Side-chain substitutions in a nanobody designed against an SDR family oxidoreductase

The target was an SDR family NAD(P)-dependent oxidoreductase from an Anaerolineales bacterium, possibly a single domain of it: MINRKHLQGKVVVLISSGQAGSELAVFMAQQGADVALAYERDWRQTAVKTKQQVQALGQRCLLIGTATIDPDITNQIIEYAITIFGKMDAFIDLRVAD

The starting binder was a nanobody (VHH) of 119 residues: QVQLVESGGGLVQPGGSLRLSCAASGFTFDDSIMYWVRQAPGKGPEWLSHMVVYNGNTKYTDSVKGRFTISRDNAKNTLYLQMNSLKPDDTAVYYCVALVFEPGLEYYWGQGTQVTVSS

Structure prediction before any mutation:
């Protein structure tokens, strides 16, 4: 089917503290999205692996690493992602969903 | 580790041209925002121009717009500043600055290169 391209040309900004963020990033890249993935320091190894997976799918993955992510840094992440990609179509903070 | 090394500064007469280079290493150049910043004696820093390296988009401050051109060579991880129609007021130390997003969101500064515009 053609549903794998629902996100073609879209930019998704994700804040992740774990494996769920990795899985969502890969899933969205499979649908054609470019991804900005922000992570807290302890999750760098997972984020780097996720970037490799997104790149293998032919999509761009911008990693943004910080020690911790508070609301002010969250706003900076969104602004920088928009600056780099020119837009943001979705923003998902997986830390607060738990 | 992030390194930025500027070169190409020197003494030039008014109306002259110089091309500055900034060799970058230790980060993903394509994922950065690169800047040229200058600091004249006794003044605060002036942020002249930036480039979003991913897509090549640029902006310039009014004092250099039309005279200075920021560019890059991604194959060489190098940022450039072409400076034309130089004036004595352009005399300053010129710094290459990178906003790097990974492994930590931070600004990194080069050592600077001196540009002197004098008769």
């Amino acid at each position: 089917m053609i549903n794998r391209k629902h996100l073609q040309g879209k930019v998704v900004v994700l804040i992740s503290s774990g494996q769920a963020g990795s899985e969502l990033a890969v899933f969205m890249a499979q649908q054609g999205a470019d991804v900005a993935l922000a992570y807290e320091r302890d999750w760098r190894q997972t984020a780097v692996k996720t970037k490799q997976q997104v790149q293998a799918l032919g999509q761009r993955c911008l990693l943004i690493g910080t020690a911790t992510i508070d609301p002010d840094i969250t706003n900076q992440i969104i602004e920088y992602a928009i600056t780099i990609f020119g837009k943001m179509d979705a923003f998902i903070d997986l830390r607060v969903a738990d | 580790q992030v390194q930025l090394v500027e070169s190409g500064g020197g003494l030039v007469q008014p109306g002259g041209s110089l091309r500055l280079s900034c060799a970058a290493s230790g980060f993903t150049f394509d994922d950065s925002i690169m800047y040229w910043v200058r600091q004249a004696p006794g003044k605060g820093p002036e942020w002249l121009s930036h480039m979003v390296v991913y897509n090549g988009n640029t902006k310039y401050t009014d004092s250099v717009k039309g005279r200075f051109t920021i560019s890059r060579d991604n194959a060489k991880n190098t940022l450039y500043l072409q400076m034309n129609s130089l004036k004595p007021d352009d005399t300053a130390v010129y710094y290459c600055v990178a906003l790097v997003f990974e492994p930590g969101l931070e600004y990194y500064w080069g050592q600077g290169t001196q540009v002197t515009v004098s008769s």

The site combined a target strand, running from Arg60 to Thr66, with nearby helices. The strand offered exposed backbone and the hydrophobic Leu62, Leu63 and Ile64. The helices supplied positive charges at Arg44 and Lys51 and a largely nonpolar surface around Tyr80 and Ile84. All three binding loops of the nanobody, CDR1, CDR2 and CDR3, reached this site. Residues are numbered sequentially along each chain, not by an antibody scheme.

Nothing was assayed; every structure and every effect on binding was a model's prediction. Each candidate was made from, and compared with, the best design so far, called the baseline.

Judged against the baseline, V52I conferred diminished predicted binding. Val52 in CDR2 had rested against the target's Ile84, whereas the variant could not be placed reliably. Isoleucine adds just one carbon, so this contact may have had little room to spare. Valine stayed.

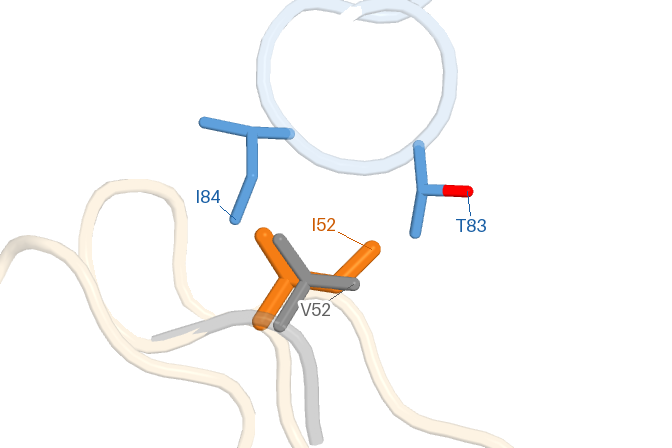
V52I is shown with the old side chain in gray, the new one in orange, and target residues Thr83 and Ile84 in blue. These views use one predicted model apiece and draw its polar contacts as dashes; the text goes by what most predictions agree on, which may be fewer bonds.

For the I33V candidate, binding was expected to be weaker than the baseline's. Ile33 in CDR1 had lain against the target's Thr83 and Ile84, and no dependable pose emerged with valine. Removing a carbon plausibly loosened the fit against the helix, and the substitution was dropped.

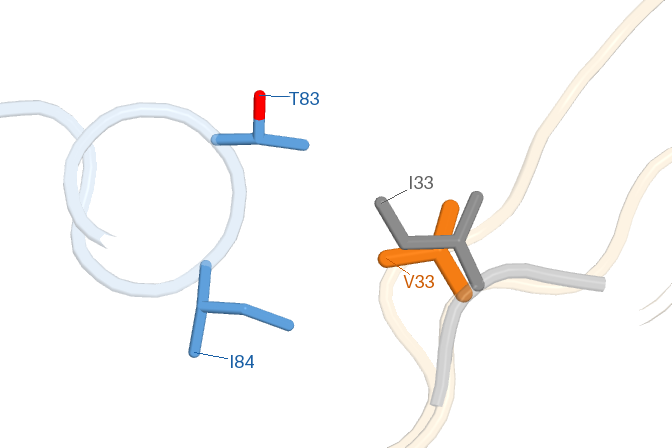
I33V is shown beside target residues Thr83 and Ile84.

The pair Y54W and F101V had a strongly unfavorable predicted effect on binding. Tyr54 in CDR2 had leaned on the target's Arg60. Phe101 in CDR3 had nestled among the target's Leu62, Ile64, Tyr80 and Ile84, with a backbone-to-backbone hydrogen bond to Gly65. The variant's placement was uncertain. Valine may have left a hollow, or tryptophan may have crowded the strand, but the two effects could not be separated. Neither substitution was kept.

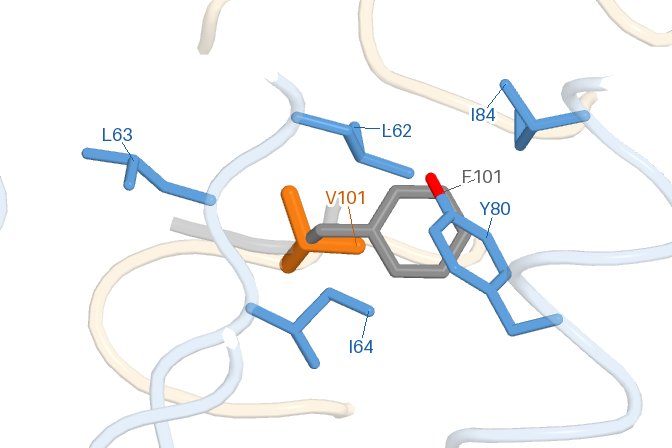
F101V is shown among target residues Leu62, Leu63, Ile64, Tyr80 and Ile84.

When D31M was computed against the baseline, the outcome was sharply negative for binding. Asp31 in CDR1 had formed salt bridges with the target's Lys51 and Arg60 while touching Leu62. Methionine can make hydrophobic contacts but cannot pair with a positive charge, which probably explains why no convincing complex was found. Aspartate was retained.

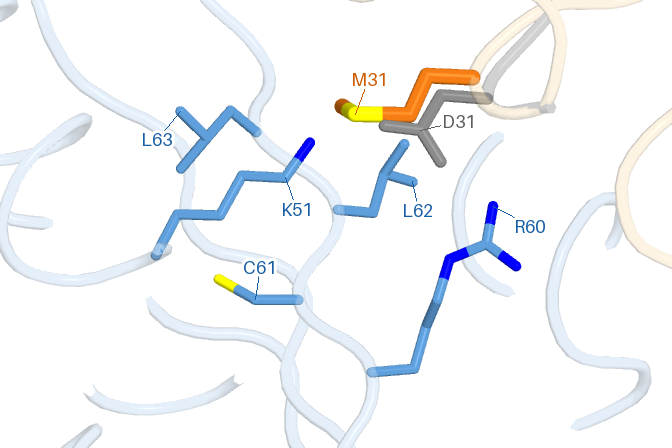
D31M is laid onto the earlier pose near target residues Lys51, Arg60 and Leu62.

With D31F and Y54A swapped in, the nanobody ended up a far weaker predicted binder. Phenylalanine removed the charge that had paired with the target's Lys51 and Arg60, and alanine removed the ring that had lain on that same arginine. No reliable pose remained. Given D31M, the lost charge might have sufficed, although alanine's share was unknown. Both were discarded.

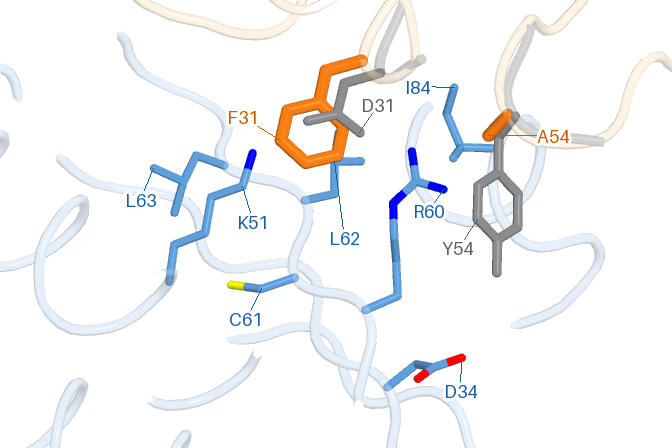
D31F and Y54A are laid onto the earlier pose near target residues Lys51, Arg60, Leu62 and Ile84.

Relative to the baseline, Y107L conferred greatly diminished binding in the model. Tyr107 in CDR3 had only grazed the target's Tyr80, yet the leucine variant had no settled position. So slight a contact did not explain the loss; perhaps the ring supported the shape of the loop. Tyrosine stayed.

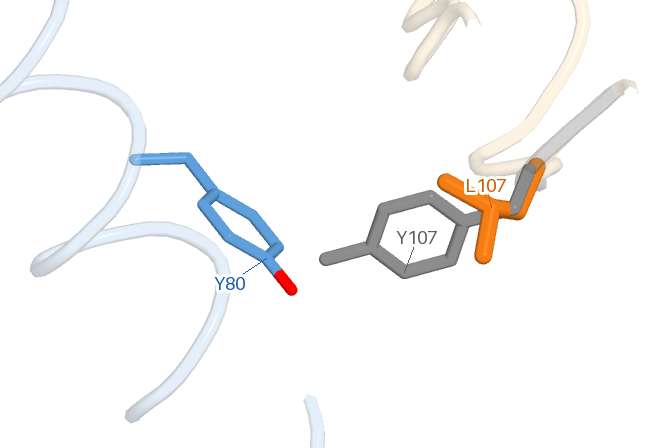
Y107L is laid onto the earlier pose beside the target's Tyr80.

For the Y54I candidate, binding was expected to be much stronger than the baseline's. Where tyrosine had packed only against the target's Arg60, isoleucine reached Arg60, Leu62 and Phe85, and its backbone hydrogen-bonded to the arginine. The pose shifted as well. The binder's Asp30 gained packing and a salt bridge with the target's Lys51, and its Asp31 gained a hydrogen bond to the target backbone at Leu63. In exchange, the binder's Phe101 left the target's Leu62 and Ile84, and its Glu102 stopped packing against the target's Tyr39.

A compact, branched side chain probably suited the nonpolar patch beside the arginine better than a long ring with a polar tip, letting the neighboring loop settle differently. One substitution could thus rearrange contacts well beyond its own position. Y54I became the baseline.

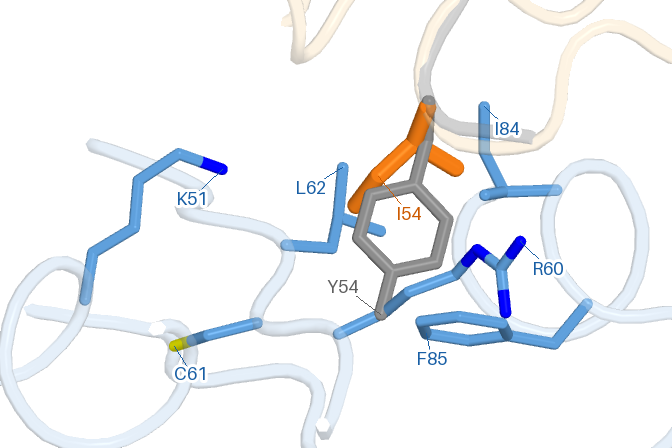
Y54I is shown with the old binder laid onto the new pose, near target residues Lys51, Arg60, Leu62 and Phe85.

The predicted effect of D30E with F101L was strongly unfavorable for binding. The binder's Asp30 had paired with the target's Lys51, and its Phe101 had sat among the target's Ile64, Thr66, Gln76, Ile77 and Tyr80. Glutamate preserved the charge and leucine the hydrophobicity, yet the complex became uncertain. Length or shape apparently mattered at one or both positions, and the pair was rejected.

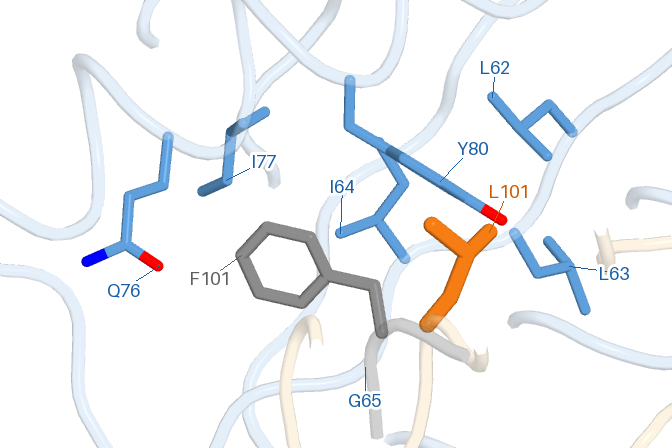
F101L is laid onto the earlier pose among target residues Ile64, Gly65, Gln76, Ile77 and Tyr80.

Computed against the baseline, S32M with N55D came out heavily negative for binding. Ser32 in CDR1 had only brushed the target's Tyr80 and Ile84, while Asn55 in CDR2 had rested on the target's Arg60. An aspartate near an arginine might look attractive, but a salt bridge needs suitable geometry, and methionine may have been too large for the serine's place. With no trustworthy pose, the cause stayed open, and neither was carried forward.

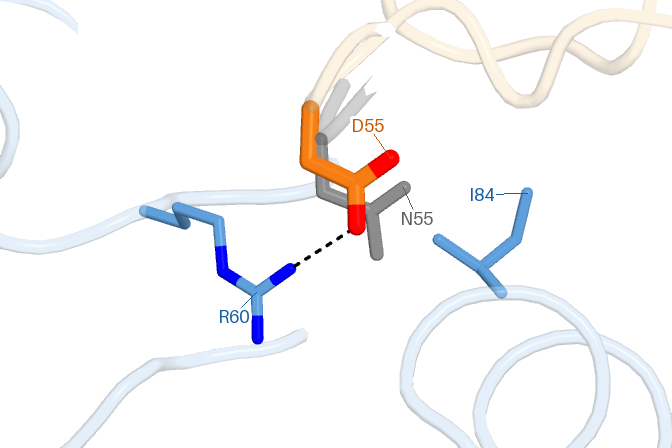
N55D is shown beside target residues Arg60 and Ile84.

Swapping in S32G left the nanobody a weaker predicted binder. Glycine, like serine, made only glancing contact with the target's Tyr80 and Ile84. Elsewhere, the binder's Phe101 picked up the target's Ile73, and its Asn55 lost its packing against the target's Arg60. That trade did not clearly explain the result, though glycine may have made CDR1 too flexible. Serine was kept.

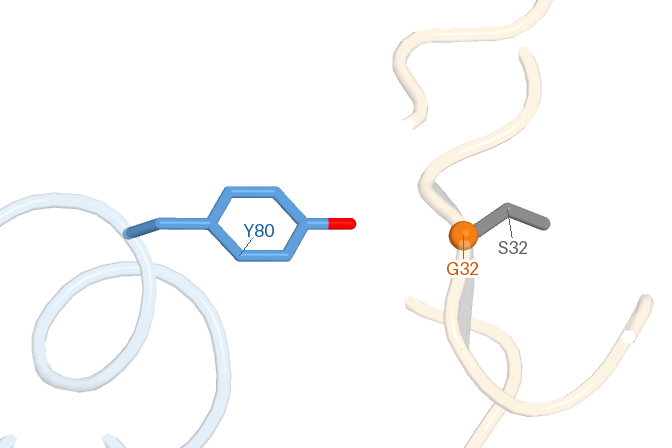
S32G is shown beside the target's Tyr80.

Judged against the baseline, I33F conferred greatly diminished predicted binding. The binder's Ile33 had fitted against the target's Ile84, and with phenylalanine no clear binding arrangement emerged. Since the smaller valine had also lost ground, this position seemed to need a particular size and shape as well as hydrophobicity. Isoleucine remained.

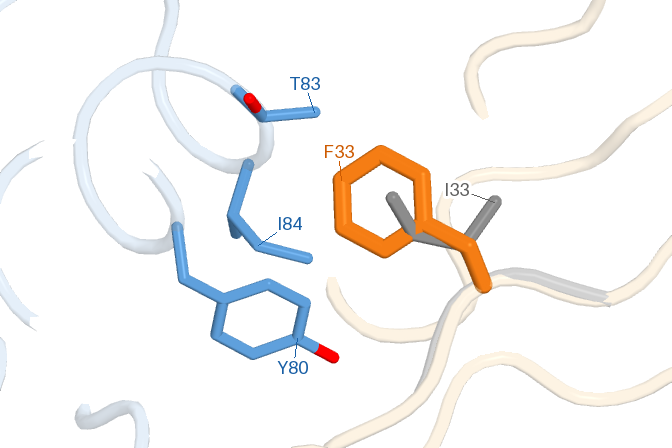
I33F is laid onto the earlier pose near target residues Tyr80, Thr83 and Ile84.

For the candidate carrying D31W and I33M, binding was expected to be far weaker than the baseline's. The binder's Asp31 had engaged the target through a salt bridge to Lys51, packing against Leu62 and Leu63, a hydrogen bond to the Leu63 backbone, and another from its own backbone to Tyr80. The binder's Ile33 had contacted the target's Ile84. The variant could not be positioned with confidence. Bulky, uncharged tryptophan was a likely cause, though flexible methionine could have contributed. Both were dropped.

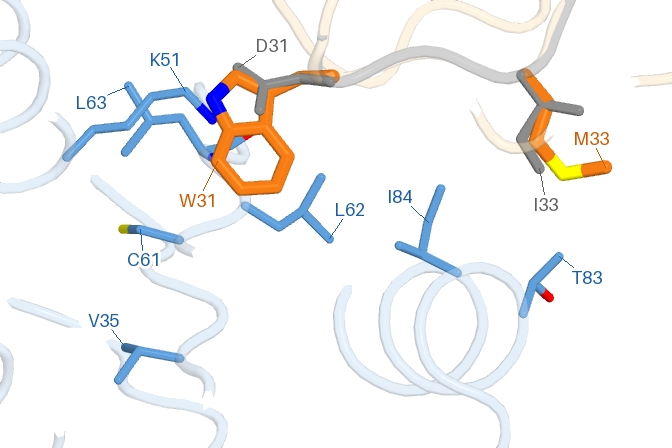
D31W and I33M are laid onto the earlier pose near target residues Lys51, Leu62, Leu63 and Ile84.

Together, L99T and P103F had a favorable predicted effect on binding. In CDR3, Leu99 had packed against the target's Tyr80 and hydrogen-bonded to it through the backbone, whereas threonine scarcely reached it. The binder's Pro103 had lain on the target's Thr66, whereas phenylalanine merely skimmed the neighboring Gly65. These thinner contacts did not explain the gain. Releasing proline's backbone constraint or adding a beta-branched threonine may have suited the loop's conformation, but neither could be credited alone. Both joined Y54I in the baseline.

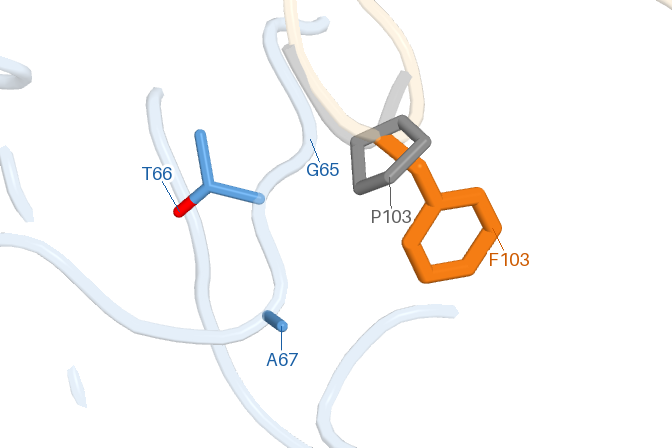
P103F is shown beside target residues Gly65, Thr66 and Ala67.

When G104E was computed against the baseline, the outcome was strongly negative for binding. Gly104 in CDR3 had made only faint contact with the target's Gly65 and Thr66, and the glutamate variant found no reliable placement. Glycine allows tight turns and close approaches that other residues resist, so its value probably lay in having no side chain. It was retained.

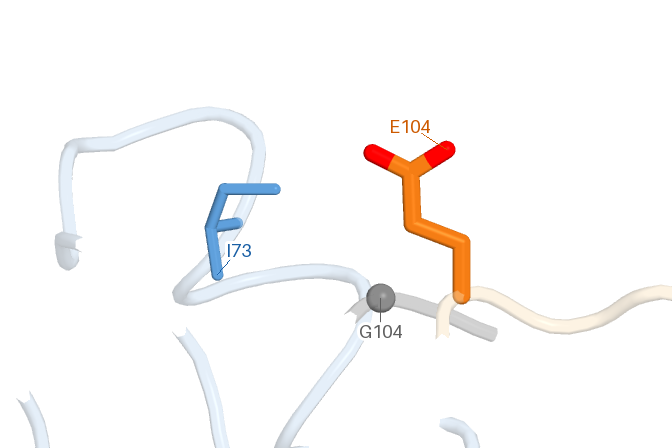
G104E is laid onto the earlier pose near the target's Ile73.

With F101I and L105V swapped in, the nanobody became a much weaker binder in the model. Its Phe101 had been surrounded by the target's Ile64, Gln76, Ile77 and Tyr80, with a main-chain hydrogen bond to Gly65, and its Leu105 had also leaned on that tyrosine. The variant's pose was unresolved. Two smaller, beta-branched side chains may have covered this surface poorly, though their separate effects were unknown. Neither was adopted.

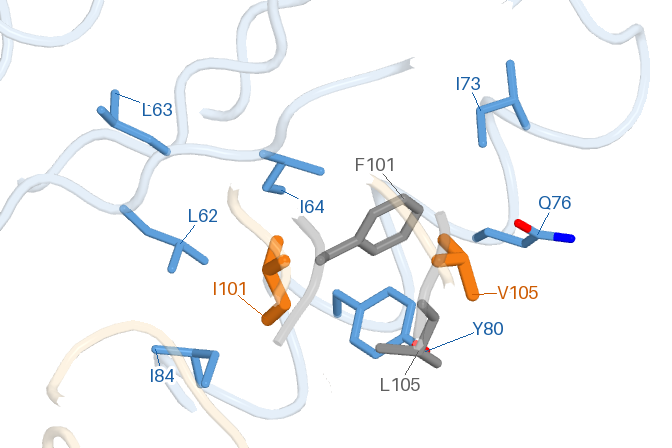
F101I and L105V are shown among target residues Ile64, Ile73, Gln76, Tyr80 and Ile84.

For I33V, now made on the updated baseline, binding was expected to be weaker. This time a pose was available: isoleucine had packed against the target's Ile84, while valine hardly reached either that residue or Tyr80. This supported the earlier inference that valine was too short, and isoleucine stayed.

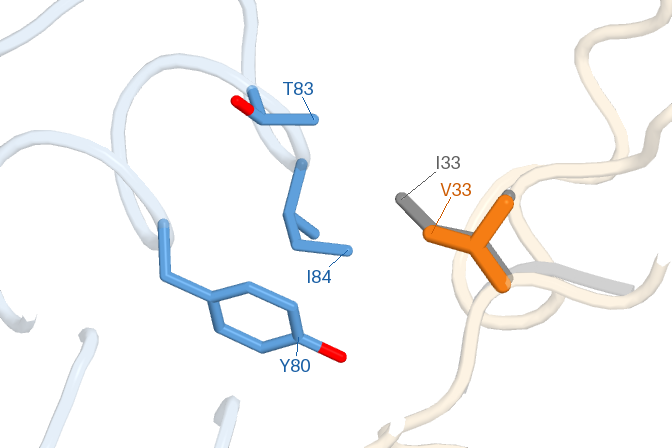
I33V is shown beside target residues Tyr80, Thr83 and Ile84.

The pair T99L and G104E had a strongly unfavorable predicted effect on binding. The binder's Thr99 had lightly touched the target's Tyr80, as its Gly104 had the target's Gly65 and Thr66, and the variant gave no credible complex. G104E alone had already caused a large loss, so this candidate said little about restoring leucine. Both substitutions were rejected.

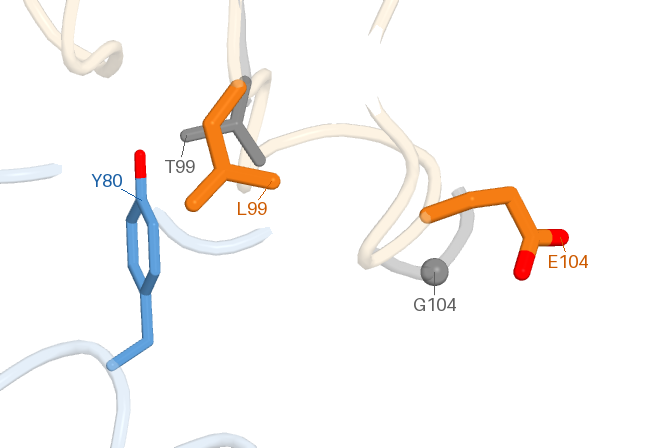
T99L and G104E are laid onto the earlier pose beside the target's Tyr80.

The best design overall carried Y54I, L99T and P103F, and was predicted to bind far better than the start, with a confidently modelled interface. Its sequence was: QVQLVESGGGLVQPGGSLRLSCAASGFTFDDSIMYWVRQAPGKGPEWLSHMVVINGNTKYTDSVKGRFTISRDNAKNTLYLQMNSLKPDDTAVYYCVATVFEFGLEYYWGQGTQVTVSS

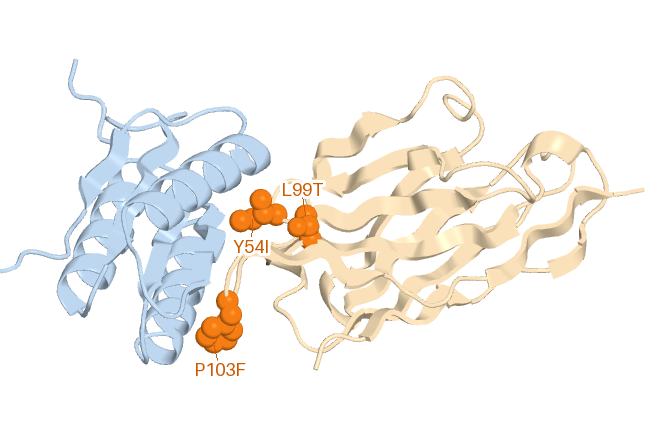
The whole final complex is shown with the target in pale blue, the binder in pale orange, and the side chains that differ from the start as orange spheres.

Overall, the predictions favored a binder that met this target's positive charges with acids and its nonpolar surface with closely fitted side chains. The binder's Asp30 and Asp31 paired with the target's Lys51, with the clearest evidence for Asp31, while its Glu102 and Thr28 engaged the target's Arg44. The binder's Ile33 and Val52 covered the target's Ile84, and a branched aliphatic residue at binder position 54, next to Asn55, suited the patch formed by the target's Arg60, Leu62 and Phe85. In CDR3, Phe101 spanned the target's strand and helix and, with Leu105, covered the target's Tyr80. An aromatic ring looked preferable there, although Phe101 was never replaced alone, and the binder's Thr99 and Phe103 were supported only as a pair.

The predictions argued against replacing the binder's Asp31 with a hydrophobic residue, shrinking or enlarging Ile33, and lengthening Val52. They also favored keeping its Ser32, Gly104 and Tyr107, which made little contact with the target but proved costly to change in the substitutions tried.